Scientist: What is the target, and where does the antibody sit on it?

Colleague: It is a bacterial copper-binding protein folded as a four-helix bundle. The antibody Fv covers a mostly helical surface that mixes nonpolar patches with charged side chains.

Scientist: Here is the target sequence: MYMPIGNSFRFTAIKKYQSYKINLMNHEELISTLNECANYCNHCADACLEEDHIQMMVTCIRYDRMCAEVCSSLAKLLSINVPSQKLMALVEYCKNLCASCAEECSSHEAQHCQNCAAACKRCVDACSKFLYNH

And the starting design: VH: QVHLQQSGAELMKPGASVKISCKATGYDLSKFFLEWVKQRPGHGLEWLGEIFQNMRAVHYNEKFKGKATFTTDTSSNTAYMQLSSLTSEDSAVYYCSRFDVAQGKMYWGQGTSVTVSS VL: DIVMTQATPSIPVTPGESVSISCRSNKSLDNFFGRTPLYWFLQRPGQSPRLLIFRASNRASGVPDRFSGSGSGTAFTLRISRVEAADVGIYFCLQRLVLPRTFGAGTKLELK

In silico complex, binder last:
Amino acid sequence: MYMPIGNSFRFTAIKKYQSYKINLMNHEELISTLNECANYCNHCADACLEEDHIQMMVTCIRYDRMCAEVCSSLAKLLSINVPSQKLMALVEYCKNLCASCAEECSSHEAQHCQNCAAACKRCVDACSKFLYNH
Amino acid sequence: QVHLQQSGAELMKPGASVKISCKATGYDLSKFFLEWVKQRPGHGLEWLGEIFQNMRAVHYNEKFKGKATFTTDTSSNTAYMQLSSLTSEDSAVYYCSRFDVAQGKMYWGQGTSVTVSS
Amino acid sequence: DIVMTQATPSIPVTPGESVSISCRSNKSLDNFFGRTPLYWFLQRPGQSPRLLIFRASNRASGVPDRFSGSGSGTAFTLRISRVEAADVGIYFCLQRLVLPRTFGAGTKLELK
């Protein structure tokens, strides 16, 4: 029972808001994976400080800290109304960084390193799916 | 000492399914990635994928997605790979493996031969 | 998927010779941090593969120093000095830069 002109304006506004909500929900898997990866990398960097041979862990600590910062930053940017095309280069950068961090972490037998390597691989997969679909 | 012991050879008919086991000793297999590799005569080695139970991580080579399924049984420290809808292309030796760069080693099971014939 | 190419399927050798085995990738294997996750394996007849070289140039545990790896980017070489009878078998390269992991087709080392 809508008048055509008034309903046209309201339908346009509702459709724009629904598109915004759909974009945020479509990014939710990658956002969640990025935040999880950042947490594992931060934990791994911190746990590395407790290893008896800390000098052997320096590279892992640095890569973990870098990976955590980039993952967290990308997750925040995916949460705002920015066209996906504007983020493609950062997603590609994050994917390559996480893959290399996983390679570093997997080279250490410590459980926090192995867990971090797995989280980084999941992040690579999520970034790859995002890049393929956009 | 890390050791991977696989189940014995299988002679299968087309269309059937087979489940190959890989029992780990010397470590908790649920705490590390375990990889699966296929080797056909004259075709080299193909990576099928990997599983890390405690991290709930499973990665399949897309070529084998739907063909191979990875599972683990933590109580027996055993990994499994199931191959479904068998064809002659599935006749191969299958390996489980764990990569350990820290020791400069990659641990391999002894291989499981699967032969698919009518 | 990264394609790994070993152009030479077989190399006949005489014990005491030195030999080089080549492997190429269709994309650079240098990762974000400048490491090169390229690996070399030997598979003797009836045996599981054995790791020889990890990260392009590092010998695996228990591998004699007559085995050496080199290369970066897209071109890699395994060199075996003073080949022994025990060195016969098929040599594979493997990339671990991306999933899926991919192997070269192999190079068979045979005694003349």
């Amino acid at each position: 029972m809508y008048m055509p002109i008034g309903n046209s304006f309201r339908f346009t506004a509702i459709k724009k808001y629904q598109s915004y909500k759909i974009n945020l929900m479509n990014h939710e898997e990658l956002i969640s994976t990025l935040n999880e990866c950042a947490n594992y990398c931060n934990h791994c960097a911190d746990a590395c400080l407790e290893e008896d041979h800390i000098q052997m862990m320096v590279t892992c600590i640095r890569y973990d800290r870098m990976c955590a910062e980039v993952c967290s930053s990308l997750a925040k940017l995916l949460s705002i109304n920015v066209p996906s095309q504007k983020l493609m280069a950062l997603v590609e950068y994050c994917k390559n960084l996480c893959a290399s961090c996983a390679e570093e972490c997997s080279s250490h037998e410590a459980q926090h390193c192995q867990n971090c390597a797995a989280a980084c691989k999941r992040c690579v997969d999520a970034c790859s799916k995002f890049l393929y679909n956009h | 000492q890390v050791h991977l012991q696989q189940s014995g050879a299988e002679l299968m008919k087309p269309g059937a399914s087979v489940k190959i086991s890989c029992k780990a000793t010397g470590y908790d297999l649920s705490k590390f990635f375990l990889e699966w590799v296929k080797q056909r005569p004259g075709h080299g080695l193909e990576w099928l994928g990997e599983i890390f139970q405690n991290m709930r991580a499973v990665h399949y080579n897309e070529k084998f997605k739907g063909k191979a399924t990875f599972t683990t049984d933590t109580s027996s420290n055993t990994a499994y790979m199931q191959l479904s809808s068998l064809t002659s292309e599935d006749s191969a030796v299958y390996y489980c493996s764990r990569f350990d760069v820290a020791q400069g080693k990659m641990y391999w099971g002894q291989g499981t031969s699967v032969t698919v014939s009518s | 998927d990264i394609v790994m190419t070993q152009a030479t399927p077989s190399i006949p050798v005489t014990p005491g010779e030195s030999v080089s085995i080549s492997c190429r990738s269709n994309k650079s294997l240098d990762n974000f941090f400048g490491r090169t996750p390229l690996y070399w394996f030997l598979q003797r007849p009836g045996q599981s593969p054995r790791l020889l070289i990890f990260r392009a140039s590092n010998r695996a545990s228990g591998v004699p120093d007559r085995f050496s790896g080199s290369g970066s980017g897209t071109a890699f070489t395994l060199r075996i000095s003073r080949v022994e009878a025990a060195d016969v078998g098929i040599y594979f390269c493997l990339q671990r830069l991306v999933l899926p992991r991919t192997f070269g087709a192999g190079t068979k080392l045979e005694l003349k």

I number each chain sequentially, not by an antibody scheme. H: and L: mark the heavy and light chains, and unprefixed residues belong to the target. What holds the starting complex together?

Colleague: Every structure and binding effect here is computed, not measured. H:Phe33, H:Phe52 and H:Met55 gather around Ala118, while L:Phe32 and L:Phe33 cover Leu97 and its neighbors. Salt bridges reach Glu103, Glu104, Glu109 and Lys121.

Scientist: The first trial is H:L29I/L:R101Y. What happens?

Colleague: Predicted affinity rises, and this becomes the working design. L:Arg101 in CDR-L3 sat near the equally positive Lys121, whereas tyrosine hydrogen-bonds to it. H:29 makes no steady contact with either side chain. Elsewhere, H:Arg98 loses its salt bridge to Glu109, H:Gln103 settles against that glutamate, and L:Arg96 nears Lys121. Relief of repulsion at L:101 is plausible, but the two swaps cannot be separated.

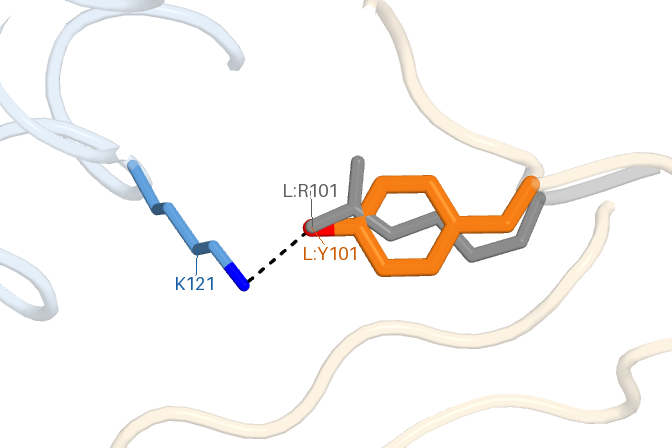
L:R101Y beside Lys121, with the old side chain gray, the new one orange and target residues blue. The close-ups each come from a single predicted structure, whose polar contacts are dashed; the text goes by what most predictions agree on, which may be fewer bonds.

Scientist: What about H:F99E, in CDR-H3?

Colleague: Predicted affinity rises, so the swap is kept. The phenylalanine had no steady target contact, and glutamate only grazes Ser106. L:Arg96 is no longer close to Lys121, so the benefit may be indirect and electrostatic.

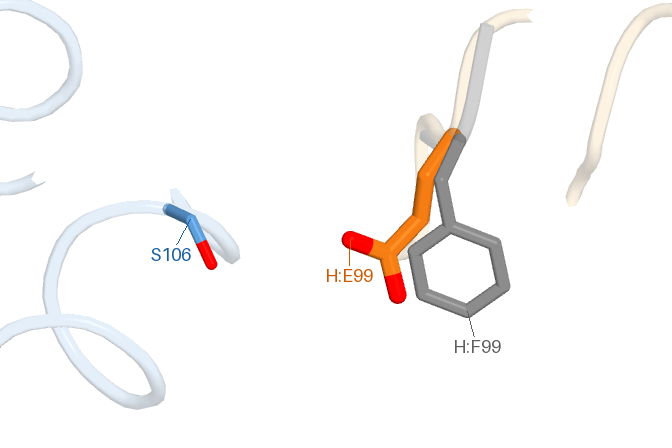
H:F99E with Ser106.

Scientist: And H:D100Y, next door?

Colleague: Predicted affinity holds level, and the working design stands. Aspartate lay near the negative Glu109; tyrosine merely brushes Ser106 and Ser107. H:Glu99 gains a salt bridge to Lys121, but H:Val101 leaves Ser107 and H:Gln103 loses a hydrogen bond to Glu109. These changes may cancel.

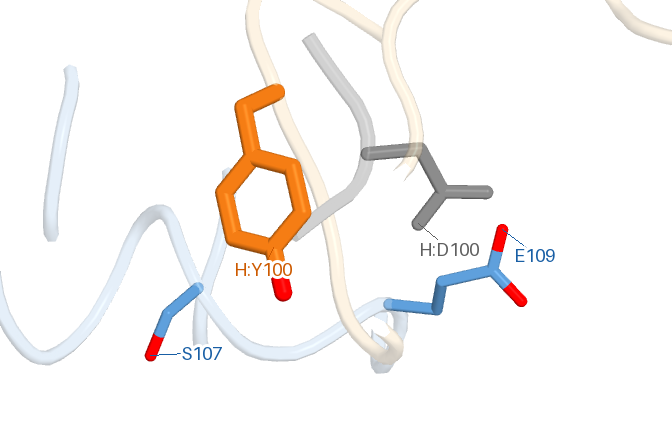
H:D100Y with Ser107 and Glu109.

Scientist: How does L:R35N fare in CDR-L1?

Colleague: There is little change in predicted affinity, and it is not adopted. Arginine formed salt bridges with Glu103 and Glu104, while asparagine hardly reaches Glu104. L:Phe32 shifts its backbone hydrogen bond from Ser100 to Tyr63, and L:Phe33 slips off Leu97 and Ser100. The bridges seem dispensable, perhaps because the loop resettles.

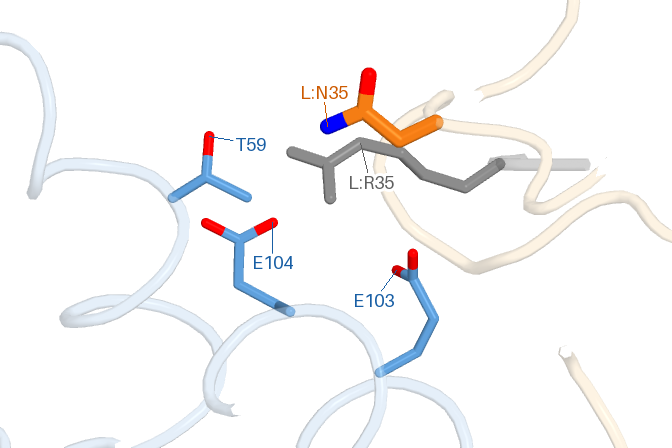
L:R35N with Thr59, Glu103 and Glu104.

Scientist: What does H:F33Y do in CDR-H1?

Colleague: It leaves predicted affinity about the same, so phenylalanine stays. Either ring rests on Ala118 and Lys121, and the hydroxyl finds no evident partner. H:His59 gains a hydrogen bond to Asp125, with no clear benefit.

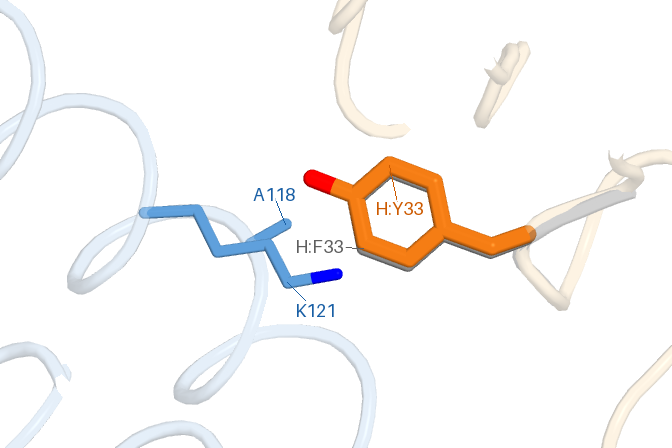
H:F33Y with Ala118 and Lys121.

Scientist: And H:R56K, in CDR-H2?

Colleague: Predicted affinity is essentially unchanged, and we keep arginine. It only skimmed Arg122, and lysine has no lasting contact, as suits a peripheral position.

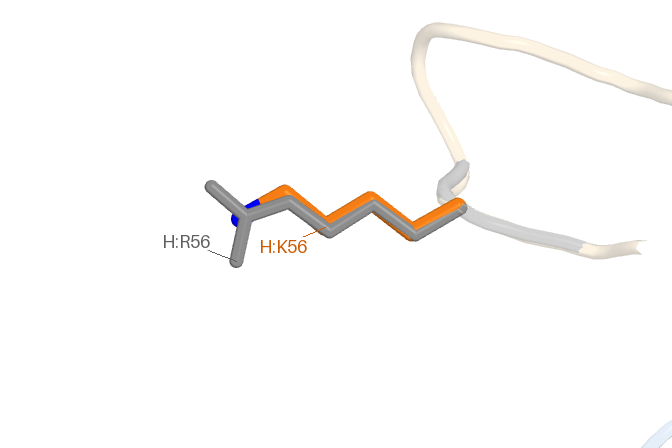
H:R56K, with no target residue near enough to draw.

Scientist: What comes of H:F52S/L:P37D?

Colleague: Predicted affinity falls sharply, and both are discarded. H:Phe52 in CDR-H2 lay against Gln114, Asn115 and Ala118, while L:Pro37 in CDR-L1 just touched Glu103. The variant has no reliable pose, so its contacts cannot be read. Losing the ring, freeing the proline's backbone or placing an acid near Glu103 could each hurt.

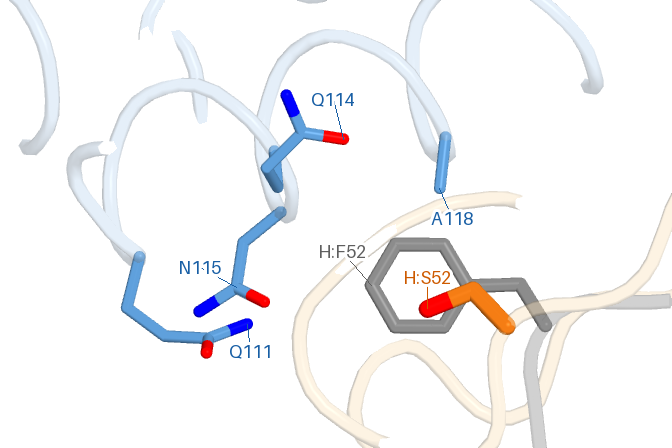
H:F52S with Gln111, Gln114, Asn115 and Ala118.

Scientist: And H:F52L/H:A102I?

Colleague: Here predicted affinity falls, so neither is kept. Leucine scarcely reaches Gln114 and Ala118, where the ring fitted closely. In CDR-H3, isoleucine retains alanine's backbone hydrogen bond to Ser107 and contact with Glu109, and adds Met56, though H:Gln103 loses its hydrogen bond to Glu109. Both trials at H:52 suggest a need for the ring, but neither isolates it.

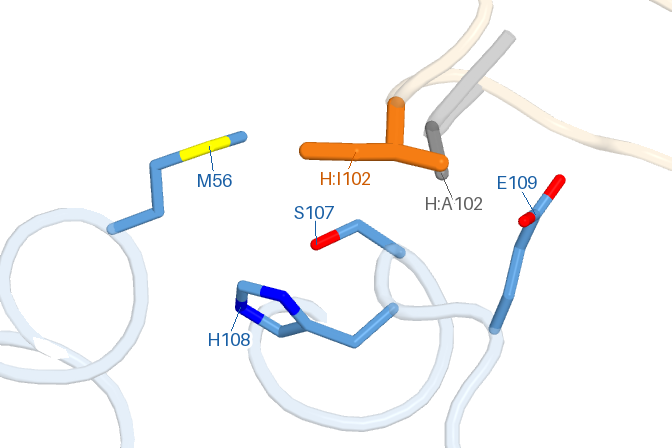
H:A102I with Met56, Ser107, His108 and Glu109.

Scientist: What is the result of H:M55Y/L:F33Q?

Colleague: A steep fall in predicted affinity, leaving the working design as it is. In CDR-H2, methionine fitted among Tyr40, Asn115, Ala118 and Ala119, with a backbone hydrogen bond to Arg122. Tyrosine loses that bond and Asn115, though it hydrogen-bonds to Glu36. In CDR-L1, glutamine keeps Tyr63 and Ser100, bonding to the latter's backbone, but abandons Leu97. The new polar contacts apparently cannot replace the lost fit, and either swap could be responsible.

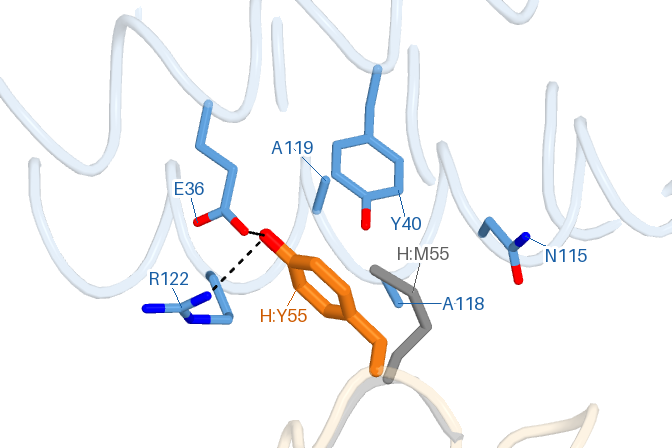
H:M55Y with Glu36, Tyr40, Asn115, Ala118, Ala119 and Arg122.

Scientist: How about H:E99Y/L:F33L?

Colleague: Predicted affinity falls, and the pair is dropped. Tyrosine makes more contact than glutamate did, lying on Ser106 and Ser107 and hydrogen-bonding to Glu103. Leucine holds Tyr63 but gives up Leu97 and Ser100, and L:Arg35 loses its bridge to Glu103. Either removing the acid or shrinking L:33 may be costly.

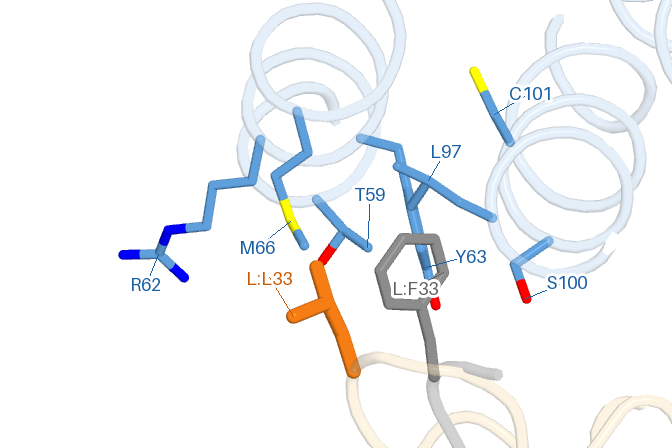
L:F33L with nearby residues including Tyr63, Leu97 and Ser100.

Scientist: What does H:A57L bring to CDR-H2?

Colleague: Predicted affinity rises, giving a new working design. Alanine barely reached Ala118 and Arg122; leucine sits against Ala118. H:Phe33 also gains Ala117, H:Phe32 meets Glu109, and H:His59 hydrogen-bonds to Asp125. The longer nonpolar side chain probably fills space beside the small target alanine.

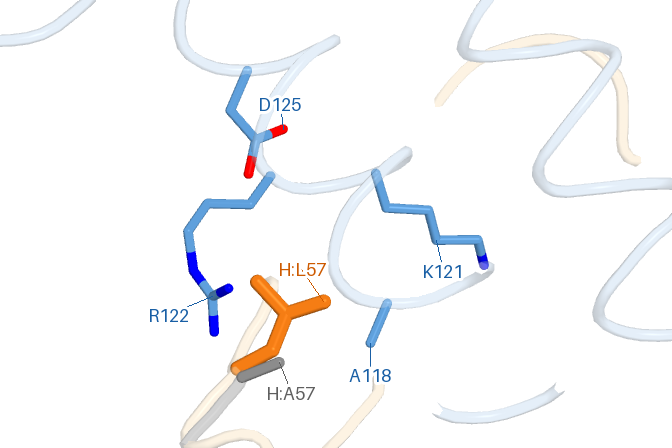
H:A57L with Ala118, Lys121, Arg122 and Asp125.

Scientist: And H:F33W?

Colleague: Predicted affinity falls, so we retain phenylalanine. Tryptophan keeps Ala118 and Lys121 but loses Ala117. H:Met55 loses its backbone bond to Arg122, and H:Phe32 and H:Asp100 no longer rest on Glu109. Since tyrosine was tolerated, the wider double ring may crowd its neighbors.

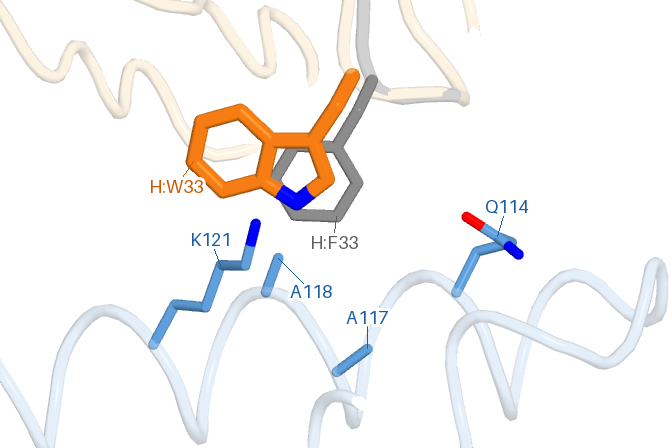
H:F33W with Gln114, Ala117, Ala118 and Lys121.

Scientist: What happens with L:Y101A?

Colleague: Predicted affinity barely moves, and tyrosine stays. Alanine has no steady contact, so the hydrogen bond to Lys121 appears expendable. If this position helped in the first trial, removing arginine's charge is the likelier reason.

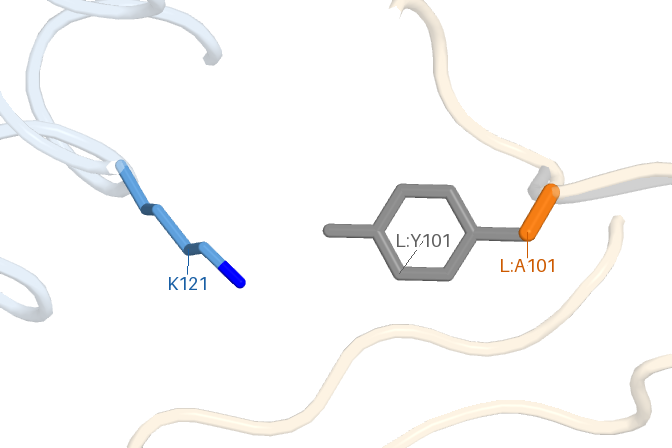
L:Y101A with Lys121.

Scientist: And H:F32Y, in CDR-H1?

Colleague: Predicted affinity stays much the same, and the swap is not taken. Both rings lie on Glu109 and Gln114. Tyrosine adds a hydrogen bond to the Glu109 backbone, which may only repay the cost of shedding water.

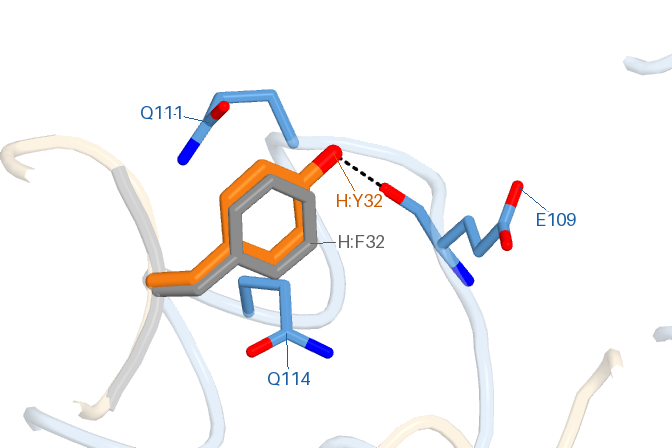
H:F32Y with Glu109, Gln111 and Gln114.

Scientist: Which design is best overall?

Colleague: The one carrying H:L29I/H:A57L/H:F99E/L:R101Y. Its predicted affinity is far above the start's, and its modelled interface is confident.

Its sequence is: VH: QVHLQQSGAELMKPGASVKISCKATGYDISKFFLEWVKQRPGHGLEWLGEIFQNMRLVHYNEKFKGKATFTTDTSSNTAYMQLSSLTSEDSAVYYCSREDVAQGKMYWGQGTSVTVSS VL: DIVMTQATPSIPVTPGESVSISCRSNKSLDNFFGRTPLYWFLQRPGQSPRLLIFRASNRASGVPDRFSGSGSGTAFTLRISRVEAADVGIYFCLQRLVLPYTFGAGTKLELK

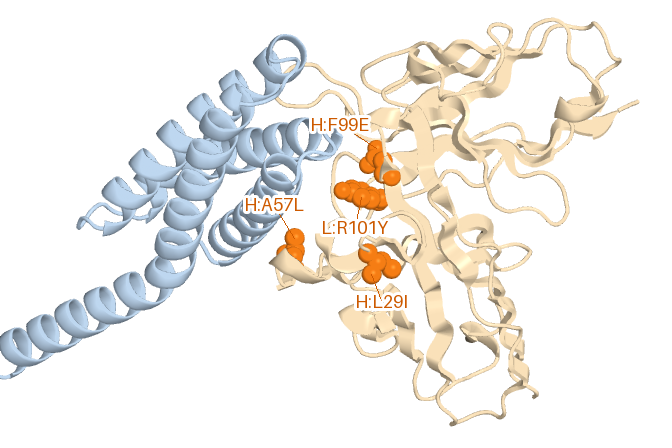
The final complex, with the target pale blue, the binder pale orange and side chains that differ from the start as orange spheres.

Scientist: So what does this target want from a binder?

Colleague: The predictions favor close nonpolar packing around Ala118: a single ring at H:33, leucine at H:57 and, judging from paired swaps, phenylalanine at H:52 and methionine at H:55. L:Phe32 and L:Phe33 cover the Leu97 patch, though the first is untested and the second changed only in pairs. The predictions also favor glutamate at H:99 and, tentatively, an uncharged L:101 near Lys121, which H:Glu50 pairs with. Extra hydrogen bonds alone offer little. They argue against tryptophan at H:33 and, less certainly, against smaller side chains at H:52 or L:33.